# Minibinder substitutions against a Paenibacillus oxidoreductase

The target is an oxidoreductase from Paenibacillus, possibly a single domain of it.

Target sequence: MKHLNYLQTRPSSRYDENDPEQEGNKNTKFADLIIDGRSLYQMLKKYDMVPSLGWGSEEHQKQMIDYFLLNQMHTYLFYRYPILVCPWCGDEECGFISVFIERGEEQVIWRDFKLEPNNKSINIGPFYFNWEDYKSAIINTYGTAGIQ

Starting binder: NPLPGASPASRREAKEIGREGKAFRRRLREEFEERLRASGKPLEELIRESREFLRLMFSLRQQTRRVARAILSQ

Predicted starting complex, target first:
Amino acid sequence: MKHLNYLQTRPSSRYDENDPEQEGNKNTKFADLIIDGRSLYQMLKKYDMVPSLGWGSEEHQKQMIDYFLLNQMHTYLFYRYPILVCPWCGDEECGFISVFIERGEEQVIWRDFKLEPNNKSINIGPFYFNWEDYKSAIINTYGTAGIQ
Amino acid sequence: NPLPGASPASRREAKEIGREGKAFRRRLREEFEERLRASGKPLEELIRESREFLRLMFSLRQQTRRVARAILSQ
Repeated sequence: MKHLNYLQTRPSSRYDENDPEQEGNKNTKFADLIIDGRSLYQMLKKYDMVPSLGWGSEEHQKQMIDYFLLNQMHTYLFYRYPILVCPWCGDEECGFISVFIERGEEQVIWRDFKLEPNNKSINIGPFYFNWEDYKSAIINTYGTAGIQ
Repeated sequence: NPLPGASPASRREAKEIGREGKAFRRRLREEFEERLRASGKPLEELIRESREFLRLMFSLRQQTRRVARAILSQ
């Protein structure tokens, strides 16, 4: 049996100190992903990106949940999903961090984190979660930073 | 005229460039997604094509932002 990681979510925010031209949005609120008590946002702070879950329109938030629950394969990333994204646009066009997600019988695995589009490996993980705990944590991201 | 910052005309032009760039990239994405859906190619080839597409989208976005920033710096 592999050692299991534990996923939690918490509301968090990012203050944009380096973009004075972004009028009216100095903070990006998001659902931080906490792995074994450690913030994924903080682990990857140098990339200046935020988790993709828990913010944006109702449709966007539901789509991200479907990706991370493997209910929908990504149109052009297939079994990789954008886990951290640009805090302003929230999509794949600004560069993002992708993760390969696969599911076994009772576990789900996050592995092979990469900085896109450069396809550069990021040396964290892999992480192994109990499926039911993971599913609950992902579903609970909905509305964490409001619904746009 | 020593005041820093972009004129109203420059801000409007930069915003228009951003909007046009985003609309262009949206059309390209929709067309690419349509071609992927209709393709009978092996998955590994689709993955490679998709990574090339992702690089194109990123490059186009960065080009748009560079032009907009240059306008705002005048």

All structures and effects on binding described here are computed predictions, and none has been tested by experiment.

## G to A at position 18

Problem: What does adding a methyl group in the binder's first helix do?

Solution: The design ranks about the same as the starting binder, which remains the reference. Neither G18 nor A18 touches the target consistently, although binder R25 stops packing against target E93.

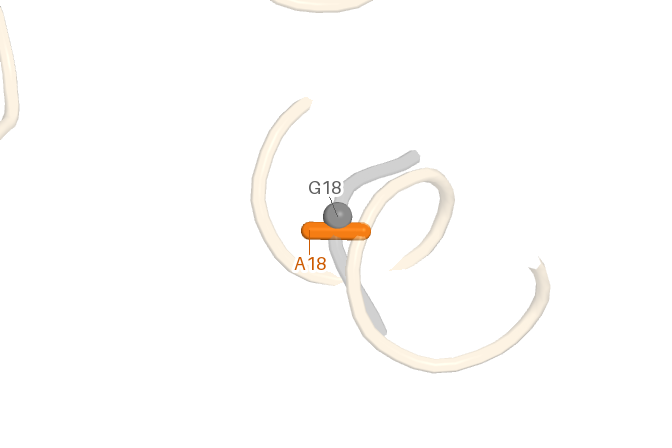
G to A at position 18, with the old side chain gray and the new one orange; target residues, blue in close-ups, are too distant to appear. These views use one predicted model apiece and draw its polar contacts as dashes; the discussion ignores those that don't recur across predictions.

## R to A at position 29

Problem: What happens when this first-helix arginine is cut back to alanine?

Solution: The design ranks worse. R29 lies against target Y76 and forms a salt bridge with target E93. Alanine offers neither the reach nor the charge, and the complex cannot be modelled reliably.

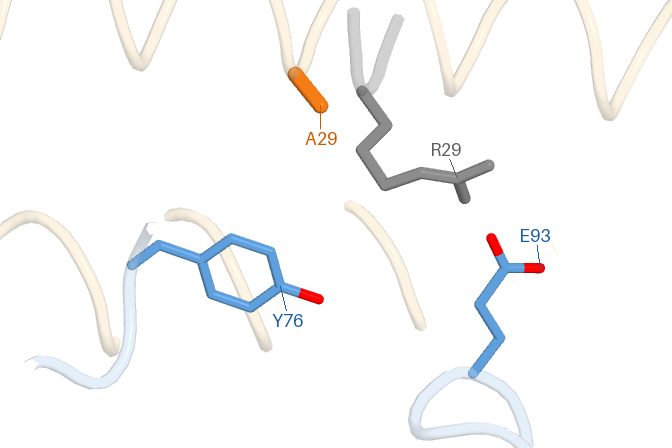
R to A at position 29, with target Y76 and E93.

## S to N at position 50

Problem: How does a larger polar residue fare here in the second helix?

Solution: It is far inferior by the score. S50 nestles against target Y76 and hydrogen-bonds to its backbone. Asparagine yields no trustworthy pose, perhaps because it needs more room.

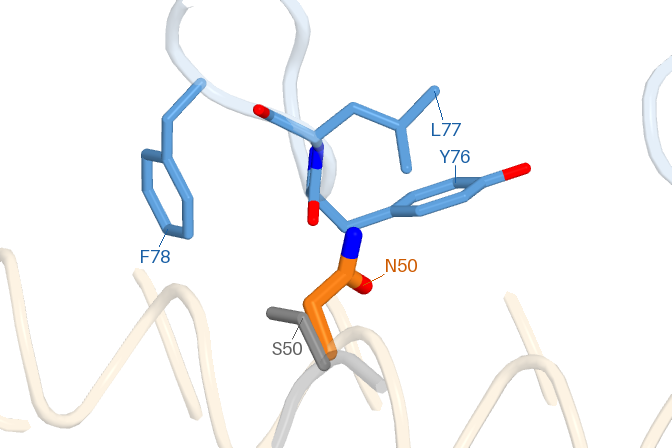
S to N at position 50, laid onto the reference pose, with target Y76, L77 and F78.

## L to F at position 54

Problem: Does an aromatic ring suit this second-helix site?

Solution: The design ranks far worse. L54 makes nonpolar contact with target F96 and P117, while the F54 binder has no dependable placement. The rigid ring may fit poorly despite being hydrophobic.

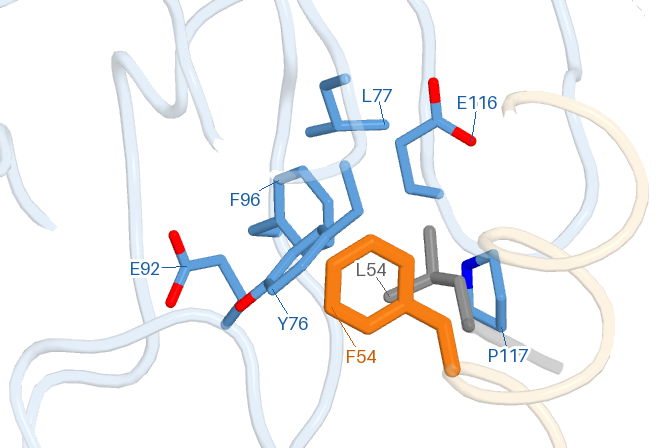
L to F at position 54, with target residues including Y76, F96 and P117.

## R to Y at position 55

Problem: What does tyrosine do at the neighboring position?

Solution: The ranking is essentially unchanged. R55 only grazes target P117, whereas tyrosine rests on it and hydrogen-bonds to its backbone. Added contacts need not improve a design, and the reference keeps arginine.

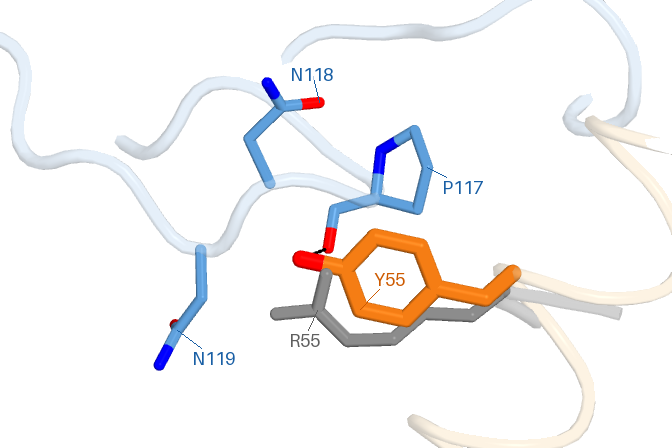
R to Y at position 55, with target P117, N118 and N119.

## R to K at position 61

Problem: Does the choice of positive side chain matter further along the second helix?

Solution: Lysine ranks far better, and this design becomes the reference. R61 simply lies against target E93. K61 keeps that contact, adds target C94 and forms a salt bridge with target D91. Its compact charged tip probably suits this acidic loop better than arginine's broad one. Binder R51 also gains contact with target N119.

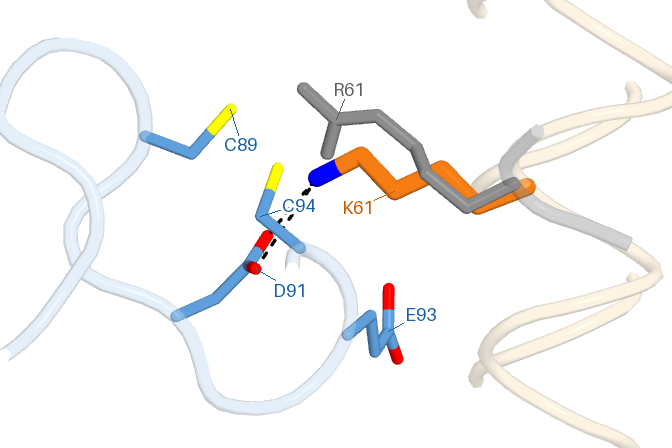
R to K at position 61, with target C89, D91, E93 and C94.

## R to W at position 65

Problem: What follows from placing tryptophan one helical turn beyond K61?

Solution: The result is far inferior by the score. R65 brushes target C89 and C94, but W65 finds no lasting contact. Binder E33 and R55 gain hydrogen bonds, while binder F58 loses target G95 and P117, suggesting a less favorable seating of the helix.

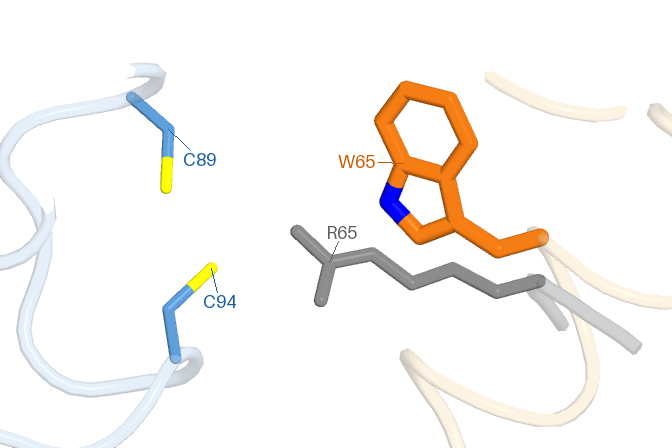
R to W at position 65, with target C89 and C94.

## L to I at position 46

Problem: Are leucine and its isomer interchangeable early in the second helix?

Solution: Isoleucine ranks far worse. L46 leans on target F78, and with I46 the binder's placement becomes uncertain. Isoleucine branches right beside the backbone, which may disturb the helix or its fit against the ring.

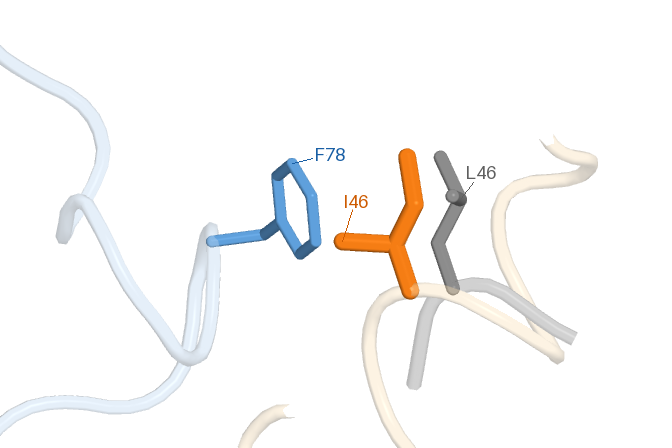
L to I at position 46, with target F78.

## R to N at position 29

Problem: How does a neutral amide compare with arginine here?

Solution: It ranks far worse. N29 hydrogen-bonds to target Y76, as does binder E33, but arginine's packing on that ring and its salt bridge with target E93 disappear. Binder F58 also loses target G95 and P117. Together with the alanine result, this suggests that length, charge or both matter.

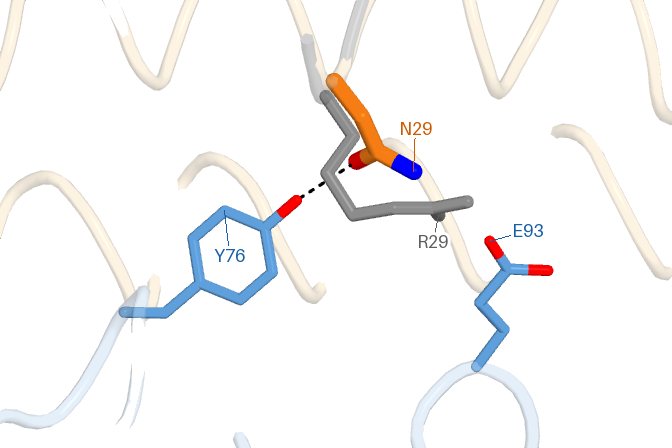
R to N at position 29, with target Y76 and E93.

## L to N at position 54

Problem: What if this leucine becomes a polar residue of similar size?

Solution: The design is far inferior by the score, and its pose is unreliable. In the current reference, L54 sits against target Y76 and F96, an aromatic surface poorly suited to an amide. Given the phenylalanine result, both shape and nonpolar character seem important.

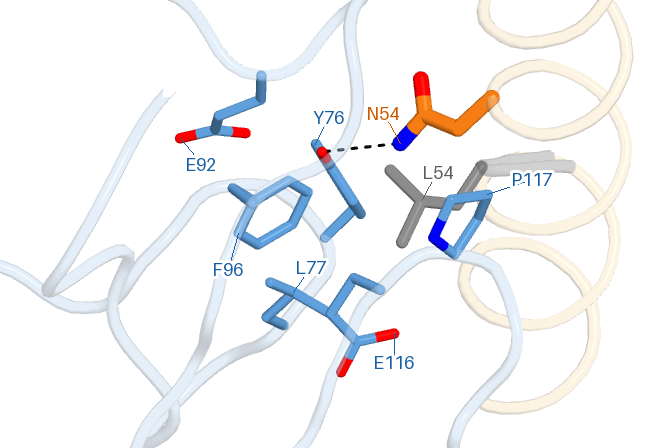
L to N at position 54, with target residues including Y76, L77 and F96.

## S to L at position 50

Problem: What does a hydrophobic side chain do in place of this serine?

Solution: Leucine ranks far worse and gives no credible complex. It cannot reproduce serine's side-chain hydrogen bond to the backbone of target Y76. Like asparagine, it is also larger, so crowding could explain both results.

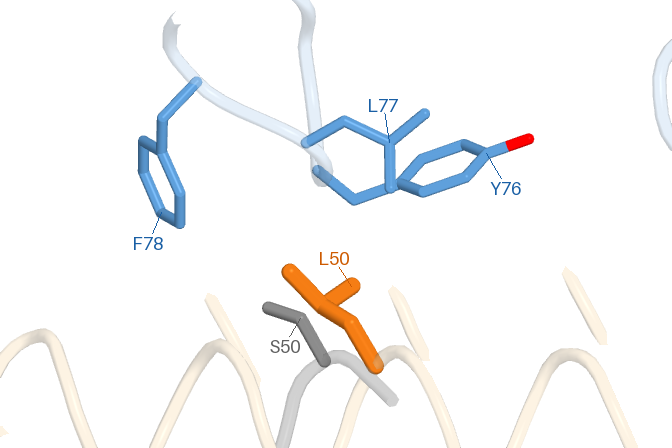
S to L at position 50, with target Y76, L77 and F78.

## R to K at position 25

Problem: How does lysine compare with arginine in the first helix?

Solution: Here it ranks far worse. K25 preserves the salt bridge with target E93 and also lies against that residue, so local contacts do not explain the drop. Elsewhere, binder E33 and R55 gain hydrogen bonds, while binder F58 parts from target P117.

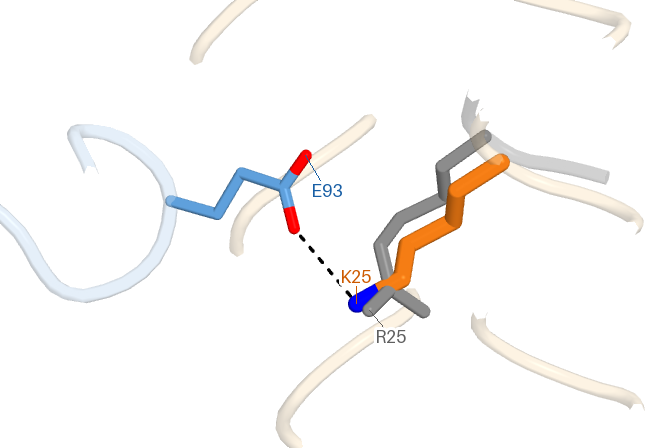
R to K at position 25, with target E93.

## L to V at position 46

Problem: How does a shorter hydrophobic residue fare at this site?

Solution: Valine is far inferior by the score. Like leucine it touches target F78, but binder F58 loses target P117. Valine shares isoleucine's branch next to the backbone, a plausible common cause.

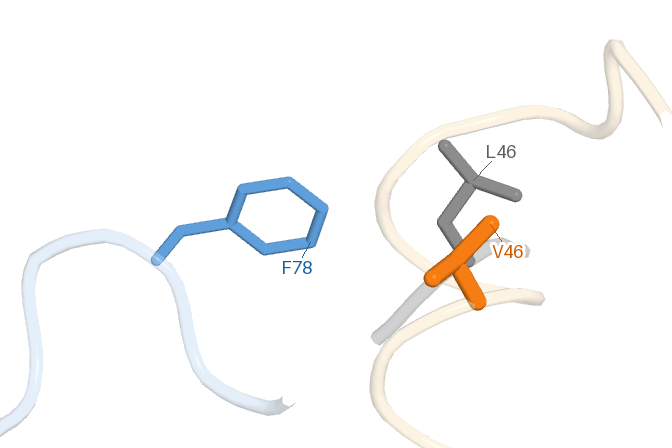
L to V at position 46, with target F78.

## R to K at position 51

Problem: What does lysine change at this second-helix position?

Solution: The design ranks level with the reference, which keeps R51. Arginine forms a salt bridge with target E116 and both packs against and hydrogen-bonds to target N119, but lies near positive target R80 and K114. Lysine retains the hydrogen bond and stays near K114. Losing the salt bridge may be offset by less repulsion from R80.

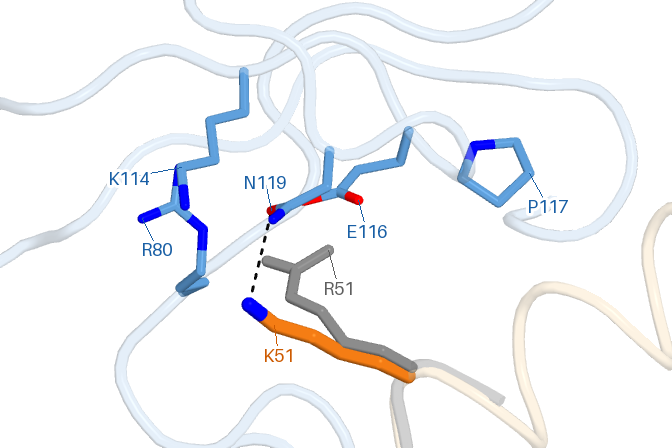
R to K at position 51, with target residues including R80, K114, E116 and N119.

## L to K at position 46

Problem: What happens when this leucine gives way to a charged residue?

Solution: The design ranks better and becomes the reference, carrying K46 alongside K61. Lysine lies against target F78 just as leucine does, so the contacts alone do not explain the gain. Its unbranched chain suits a helix and may cover the ring while leaving the charge exposed.

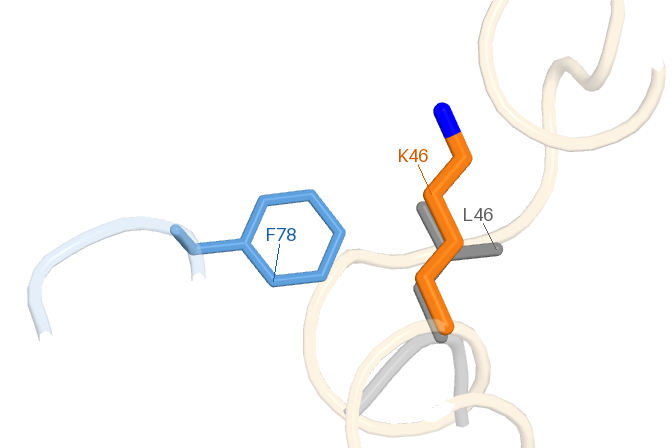
L to K at position 46, with target F78.

## E to V at position 33

Problem: What is the effect of a small nonpolar residue at this first-helix site?

Solution: It ranks worse. E33 hydrogen-bonds to target T75 and touches both T75 and Y76, whereas valine keeps only Y76. Binder L36, L54 and R55 gain contacts, but binder I47 loses target F78, and binder F58 loses target G95 and P117. The bond to T75 may help position the binder.

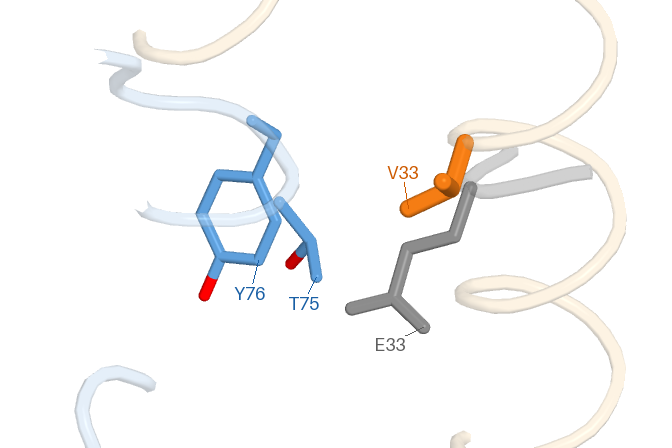
E to V at position 33, with target T75 and Y76.

## R to K at position 37

Problem: What does lysine do one turn further along the first helix?

Solution: The ranking hardly moves, and the reference stands. R37 only skims target T75 and K37 has no persistent contact, so little seems to be at stake.

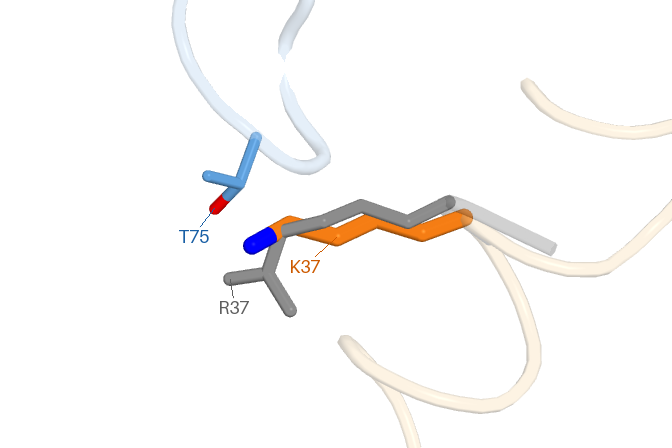
R to K at position 37, with target T75.

## L to W at position 3

Problem: Does a large aromatic residue in the binder's N-terminal loop matter?

Solution: The design is comparable by the score and is not carried forward. Neither leucine nor tryptophan engages the target consistently.

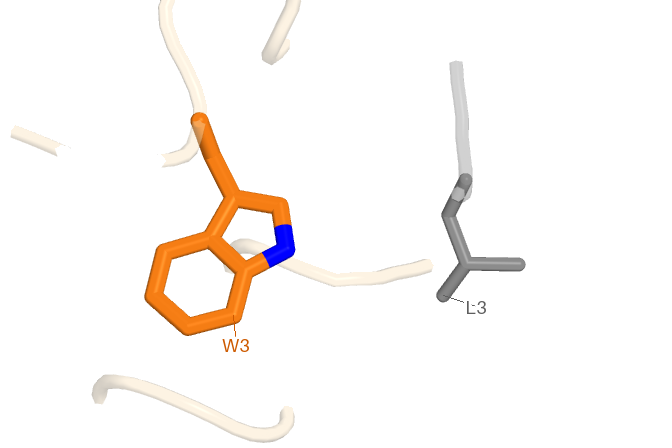
L to W at position 3, with the old binder laid onto the new pose and no target residue near enough to draw.

## F to Y at position 58

Problem: What does adding a hydroxyl to this second-helix ring do?

Solution: The design ranks about the same, and F58 stays. Both rings rest against target C94, G95 and P117, suggesting that the ring supplies the useful contact.

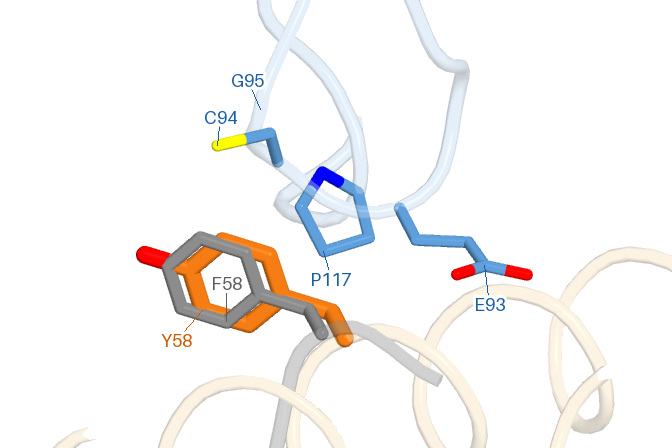
F to Y at position 58, with target E93, C94, G95 and P117.

## What this target wants from a binder

The best design carries R to K at position 61 and L to K at position 46. It ranks far better than the starting binder, and its interface is predicted with confidence.

Final binder: NPLPGASPASRREAKEIGREGKAFRRRLREEFEERLRASGKPLEEKIRESREFLRLMFSLKQQTRRVARAILSQ

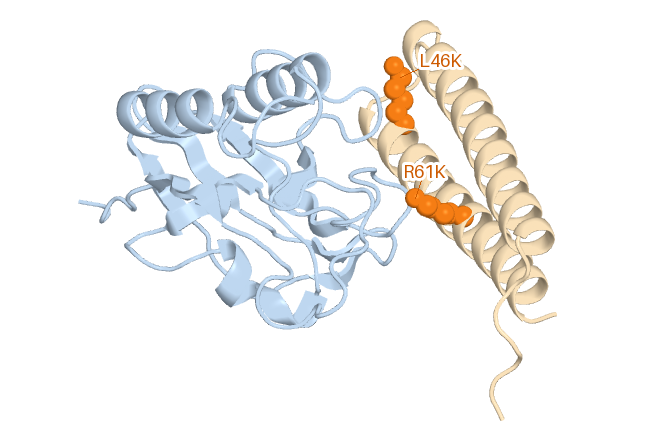
The final complex, with the target pale blue, the binder pale orange and the substituted side chains as orange spheres.

Along the target's T75 to F78 loop, the predictions favor binder E33 for its hydrogen bond to T75, a long R29 against Y76, and a small S50 bonded to the Y76 backbone. Binder L43, K46 and I47 cover target F78, with lysine preferred at 46.

At the center, they favor leucine at binder position 54, against target Y76, L77 and F96, and an aromatic ring at 58, against target C94, G95 and P117. Several lower-ranking designs lose that ring's contact with P117. The target's acidic loop calls for specific positive partners: binder K61 for D91 and binder R25 for E93.

The predictions argue against larger residues at binder position 50, phenylalanine or asparagine at 54, isoleucine or valine at 46, short neutral residues at 29, valine at 33 and tryptophan at 65. Even exchanging arginine for lysine depends on the site: it helps greatly at 61, hurts greatly at 25 and makes little difference at 37 or 51.